# Shaping a nanobody against a VapC family toxin

A tryptophan closes the target sequence and forms part of the site considered here, a surface of loops and helices. The target is a VapC family toxin from a type II toxin-antitoxin system of Oscillatoriales, and the binder is a nanobody (VHH). Every structure and binding effect described below is computed, and none is measured.

Target sequence: MQALLDTNAFLFWTTNDLKLSSAARNLISNRQNEIFFSIVSAWEIVIKAQISKLSLPDSPEIYIPSRVSYYGFTPLEITMKDVLQIWHLETHHNDPFDRLLIAQAIVNNLPIITADSKFYLYDVTVIW

Starting nanobody: QVQLVESGGGVVQPGRSLRLSCAASGSISSIKAMGWYRQAPGKQRELVASIFVEDGETNYADSVKGRFTISRDNSKNTMYLQMNSLKPEDTAVYYCYAVARDEENEEGGIFKKYWGQGTQVTVSS

Folding the sequences together gives this model.
């Protein structure tokens, strides 16, 4: 099956964090699944590292590409269609990273791997 | 599987009230959230209100905030939408939904929305 990681799910997986649910862990570890990593999440990670809200073992320019490659995640680029889809989202979030990630999930018809209960408010399938 | 049955729709005059009910049955122990969408003729379906099972947190569309109240009776697995001060623009088919685990997925952890069949609310003088 195909699924899109949210930013925290990526970080929990790559740091082997126990906060990652067993269902999410099993899905990501199954090599038959195609797991997408969004450029939106890369952008969020860079910003949080620059403002010292996130500590990584390496700089984001090393950490992100190396883990995406090592785990065989498929990068998901941002398209004009993804951005314009935000126009149709109800205002349940103020976080622009989450809103664009949800828009990508809708446009690409992808389930999203996230612990954030706010995602249930949108017309997306949630895995956790 | 989760099944949802709406009731309480009807025709009312502006300024009056209606109460919608949504009874959930089946695999209800996995329900994480419930809520209401509505769809007016020629428009896209829009979220009206939602409630989270774990902590009871509620969310409302701006257009209904202060007039509508969502609540849930855990003992009957029934969700309610109290609609006060109804306006003609509230005319729509109202759909109950629930977010619950997809029990046909062997890997587990997948949540999806289950939908009721809808109930018509018409507000006209």
């Amino acid at each position: 099956m195909q699924a899109l990681l949210d930013t925290n799910a990526f970080l929990f997986w790559t740091t082997n964090d126990l906060k990652l649910s067993s269902a999410a862990r099993n899905l990501i570890s199954n090599r038959q699944n195609e797991i997408f990593f969004s450029i939106v999440s890369a952008w969020e990670i860079v910003i949080k590292a620059q403002i010292s809200k996130l500590s990584l073992p390496d700089s984001p320019e090393i950490y992100i590409p190396s883990r995406v490659s090592y785990y065989g995640f498929t990068p998901l680029e941002i398209t004009m269609k993804d951005v314009l889809q935000i126009w149709h989202l109800e205002t349940h979030h103020n976080d622009p990273f989450d809103r664009l990630l949800i828009a990508q999930a809708i446009v690409n018809n992808l389930p999203i791997i996230t612990a954030d209960s706010k995602f249930y408010l949108y017309d997306v399938t949630v895995i956790w | 599987q989760v099944q949802l049955v709406e009731s309480g729709g009807g025709v009312v005059q502006p300024g009056r009230s209606l109460r919608l009910s949504c009874a959930a049955s089946g695999s209800i122990s996995s329900i994480k959230a419930m809520g209401w969408y509505r769809q007016a003729p020629g428009k896209q379906r829009e979220l009206v209100a939602s409630i989270f099972v774990e902590d009871g947190e509620t969310n409302y569309a701006d257009s209904v905030k202060g007039r509508f109240t969502i609540s849930r009776d855990n003992s009957k697995n029934t969700m309610y939408l109290q609609m006060n001060s109804l306006k003609p623009e509230d005319t729509a088919v109202y759909y109950c939904y629930a977010v619950a685990r997809d029990e046909e997925n062997e890997e587990g952890g997948i949540f999806k929305k289950y939908w009721g069949q809808g109930t018509q609310v018409t507000v006209s003088s």

Residues are numbered sequentially along each chain, without antibody-specific numbering. The starting design cannot be placed reliably on the target.

## 1. Positions 107 and 111

Against the starting design, E to F at position 107 with F to L at position 111 likely loses on binding. These CDR3 mutations replace an acid with a ring and a ring with a branched chain. Neither design has a dependable placement, so the loss cannot be traced to either mutation.

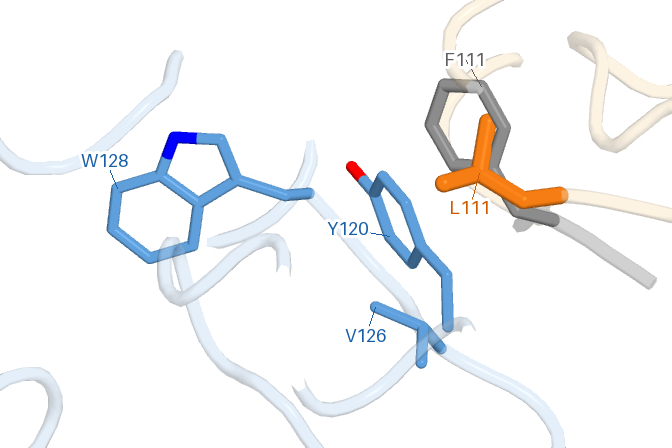
F to L at position 111 with target Y120, V126 and W128; the old side chain is gray, the new one orange and the target's residues blue. The close-ups each come from a single predicted structure, whose polar contacts are dashed; the discussion ignores those that don't recur across predictions.

## 2. Position 113

Once K to W at position 113 is made, the predicted interaction is undermined. CDR3 trades a flexible positive charge for a bulky ring, but no trustworthy contacts show which difference matters.

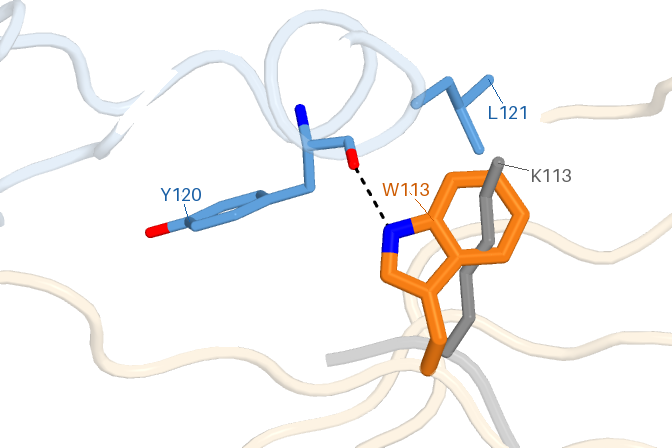
K to W at position 113 with target Y120 and L121, the old binder laid onto the new pose.

## 3. Position 32

With K to F at position 32 in place, the target is expected to be engaged less well. CDR1 becomes more hydrophobic, yet the binding geometry stays uncertain and offers no explanation.

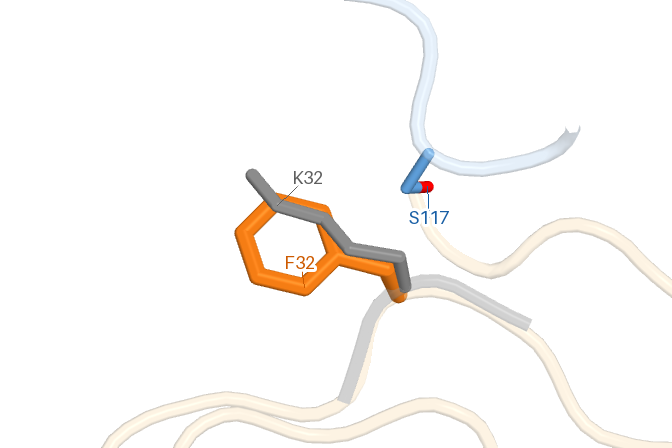
K to F at position 32 with target S117, the old binder laid onto the new pose.

## 4. Positions 105 and 109

If N to L at position 105 and G to V at position 109 are introduced, the target will likely find the nanobody a looser partner. Both add hydrophobic bulk to CDR3, and valine restricts the backbone more than glycine does. The complex remains unresolved, and their effects cannot be separated.

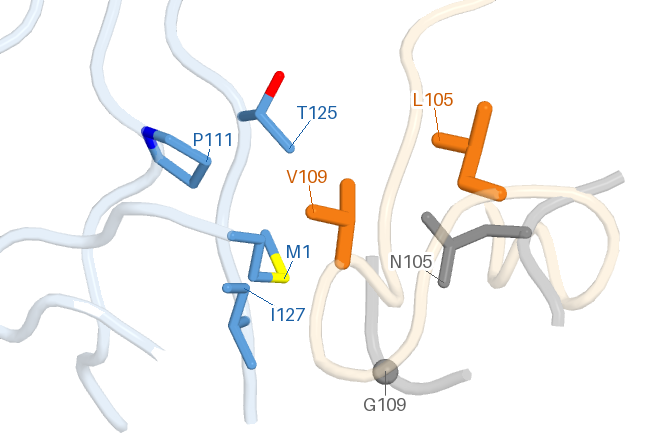
N to L at position 105 and G to V at position 109 with target M1, P111, T125 and I127, the old binder laid onto the new pose.

## 5. Position 57

Due to E to P at position 57, the modelled interaction is weakened. Proline removes a charge and stiffens CDR2, although without a reliable structure the cause stays open.

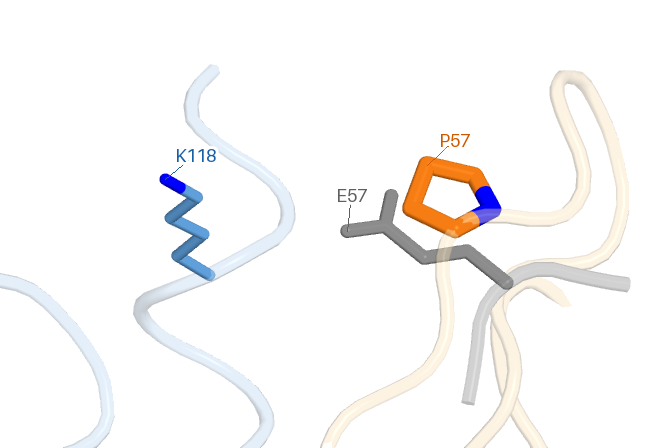
E to P at position 57 with target K118.

## 6. Position 109

Against the starting design, still the best so far, G to Y at position 109 likely loses on binding. No contacts can be trusted, but this second setback on replacing the glycine suggests that CDR3 needs flexibility or little bulk here.

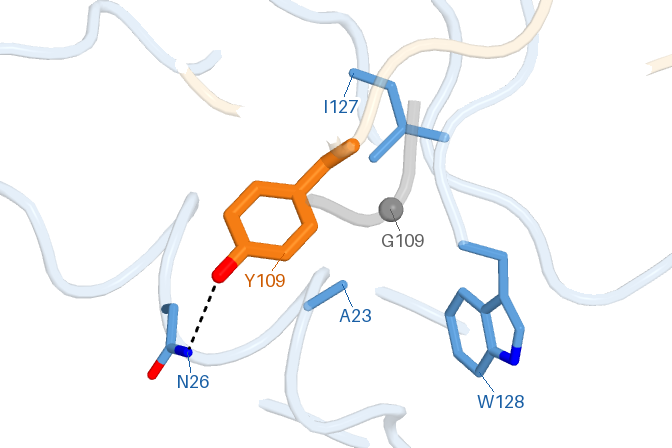
G to Y at position 109 with target A23, N26, I127 and W128.

## 7. Position 52

Once F to K at position 52 is made, the predicted interaction is roughly preserved. Exchanging a CDR2 ring for a charge is chemically drastic, but a tie between two uncertainly placed designs says little about what the position tolerates.

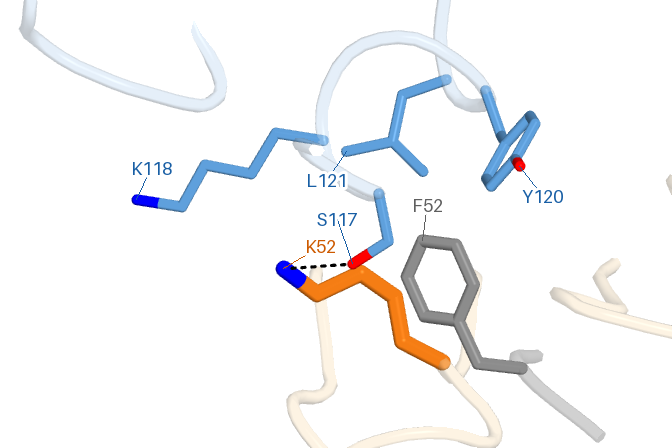
F to K at position 52 with target S117, K118, Y120 and L121.

## 8. Position 111

With F to Y at position 111 in place, the target is predicted to be engaged better. The nanobody now takes up a well-defined position, with the backbone of its Y111 hydrogen bonded to that of target V126. The added hydroxyl plays no part in that bond, so its benefit may be indirect, perhaps through the conformation of CDR3. This variant becomes the best design so far.

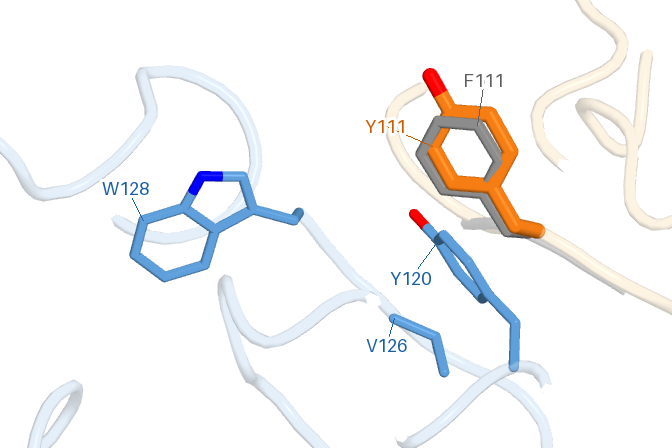
F to Y at position 111 with target Y120, V126 and W128.

## 9. Positions 50 and 109

If S to L at position 50 and G to W at position 109 are introduced, the target will likely find the nanobody a far looser partner. Beforehand, binder S50 in CDR2 only grazes target L121, while binder G109 forms a backbone hydrogen bond with target W128. Afterwards, the placement is no longer reliable. Tryptophan may obstruct the close approach of the backbones, consistent with the other replacements of G109, but the leucine could also be responsible.

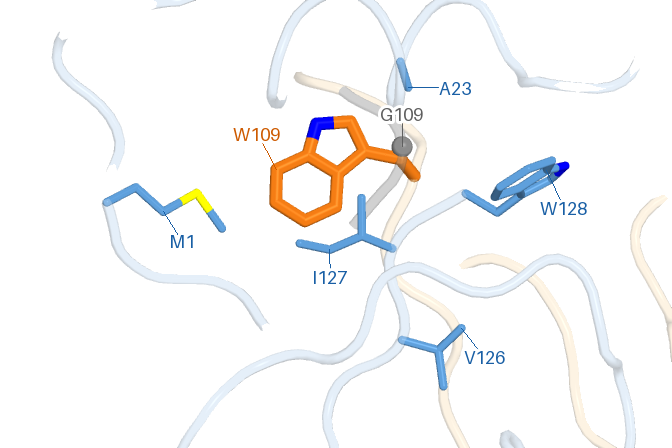
G to W at position 109 with target M1, A23, V126, I127 and W128.

## 10. Position 111

Due to Y to V at position 111, the modelled interaction is undermined. The defined arrangement, including the backbone bond to target V126, gives way to uncertainty. Valine could in principle make the same bond, so the side chain seems to matter too. Among the residues tried here, only tyrosine supports a settled complex.

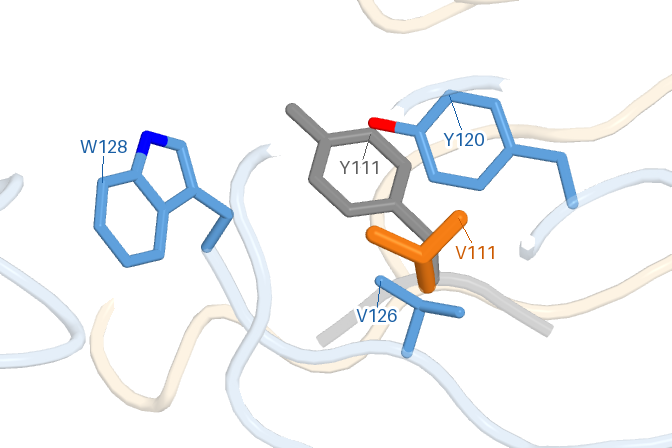
Y to V at position 111 with target Y120, V126 and W128.

## 11. Position 110

Against the best design so far, I to F at position 110 likely loses on binding. Binder I110 rests against target M1, whereas the phenylalanine variant has no dependable placement. Both side chains are hydrophobic, so shape is the probable issue: a rigid ring may fit poorly between the two CDR3 residues that bond to the target's backbone.

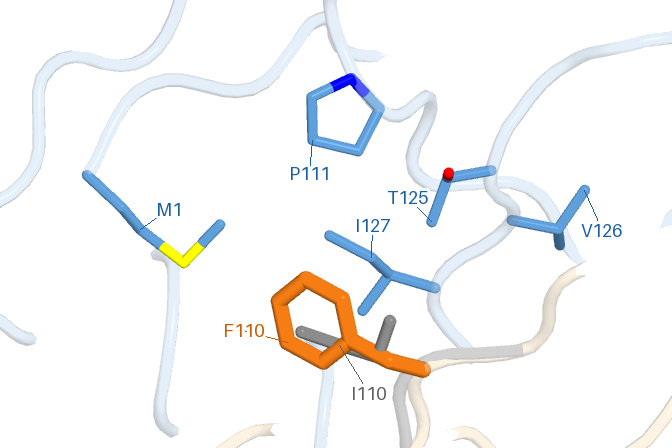
I to F at position 110 with target M1, P111, T125, V126 and I127.

## 12. Position 52

Once F to Y at position 52 is made, the predicted interaction is severely undermined. Binder F52 lies against S117, Y120 and L121 on a target helix, and with tyrosine the complex becomes uncertain. The hydroxyl may crowd this patch or be buried without a partner. Lysine's earlier tie arose in a design with no established fit to disrupt.

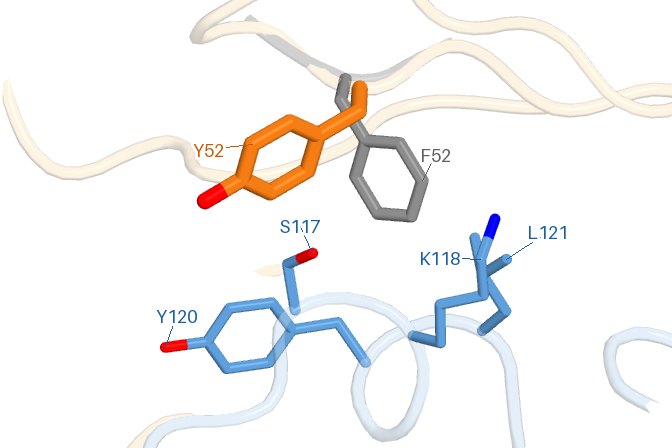
F to Y at position 52 with target S117, K118, Y120 and L121.

## 13. Positions 107 and 113

With E to Y at position 107 and K to R at position 113 in place, the target is expected to be engaged better. Binder E107 only brushes target L27, N30 and N33. Tyrosine instead packs against target M1, N26 and L27 and hydrogen bonds to N30 and N33, suiting a patch of mixed polarity.

Binder K113 bonds to the backbone of target Y120 and Y122, whereas arginine bonds to that of L121 and lies along Y122 and D123. Elsewhere, binder L47 gains contact with target E90, and binder E57 loses a salt bridge to target K118. Neither mutation can be credited alone, and both are carried forward.

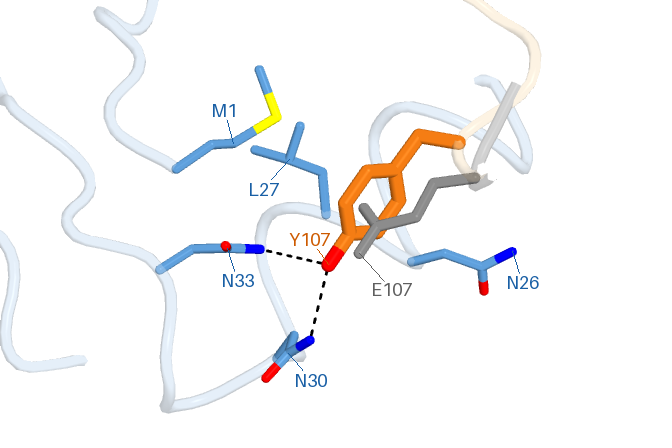
E to Y at position 107 with target M1, N26, L27, N30 and N33.

## 14. Position 33

If A to L at position 33 is introduced, the target will likely find the nanobody a far tighter partner. In CDR1, alanine scarcely reaches target Y120, while leucine nestles against both Y120 and L121. The longer side chain probably fills a hydrophobic gap, outweighing the loss of contact between binder F52 and target K118. The mutation is kept.

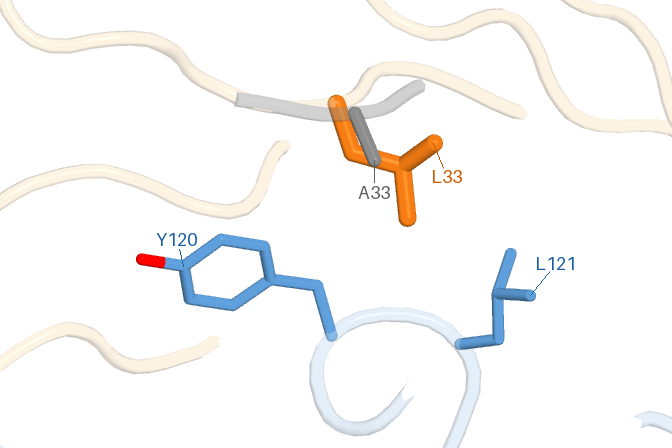
A to L at position 33 with target Y120 and L121.

## 15. Position 107

Due to Y to F at position 107, the modelled interaction is essentially undisturbed in strength. The ring still meets target N26 and L27 and exchanges M1 for A23, but the hydrogen bonds to N30 and N33 disappear. Binder I110 also loses contact with target I127. The tie suggests that ring packing matters more here than the hydroxyl. Tyrosine is retained.

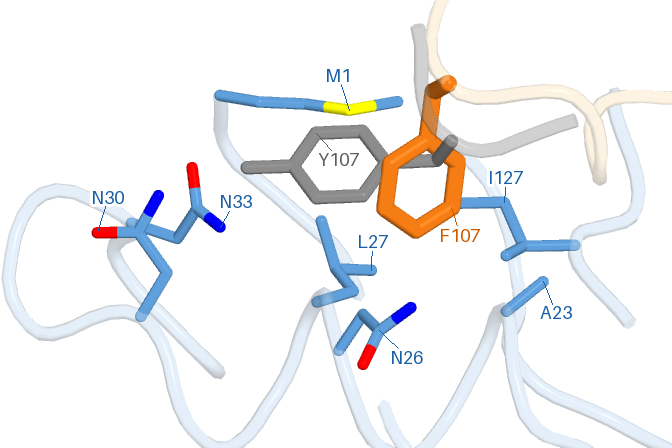
Y to F at position 107 with target M1, A23, N26, L27, N30, N33 and I127.

## What the target wants from a binder

The best design overall is variant 14, which combines A to L at position 33, E to Y at 107, F to Y at 111 and K to R at 113. It is predicted to bind far better than the starting design, through a confidently modelled interface.

Final nanobody: QVQLVESGGGVVQPGRSLRLSCAASGSISSIKLMGWYRQAPGKQRELVASIFVEDGETNYADSVKGRFTISRDNSKNTMYLQMNSLKPEDTAVYYCYAVARDEENEYGGIYKRYWGQGTQVTVSS

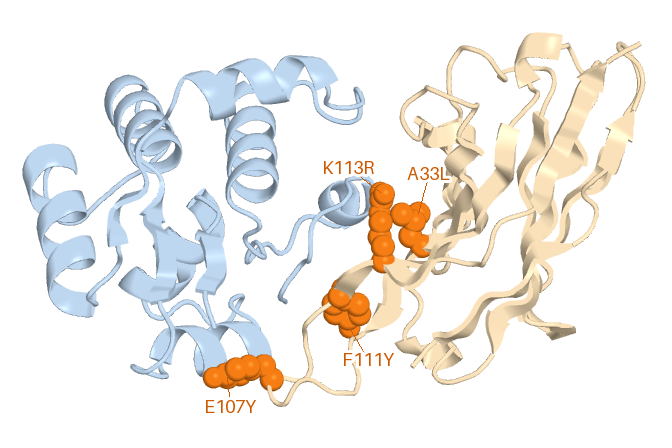
The final complex, with the target pale blue, the binder pale orange and side chains that differ from the start as orange spheres.

The predictions favor close, largely hydrophobic packing on target Y120 and L121. Binder L33 covers both, F52 meets S117 and L121, and K32, V99 and Y111 gather around Y120. They also favor a CDR3 that runs along the target's terminal segment, with glycine at binder position 109 and tyrosine at 111 making backbone bonds to W128 and V126. Between them, binder I110 rests on target M1 and I127.

At binder position 107, either tyrosine or phenylalanine suits the patch around target N26 and L27. At 113, the preferred design has a long, basic side chain bonding to the backbone of target L121 and Y122. Framework residues Y37 and L47 complete the interface at target E90.

The predictions disfavor larger residues at binder position 109, phenylalanine at 110, valine at 111 and tyrosine at 52. Phenylalanine at 32, proline at 57 and tryptophan at 113 also fare poorly, though only in designs whose placement is uncertain.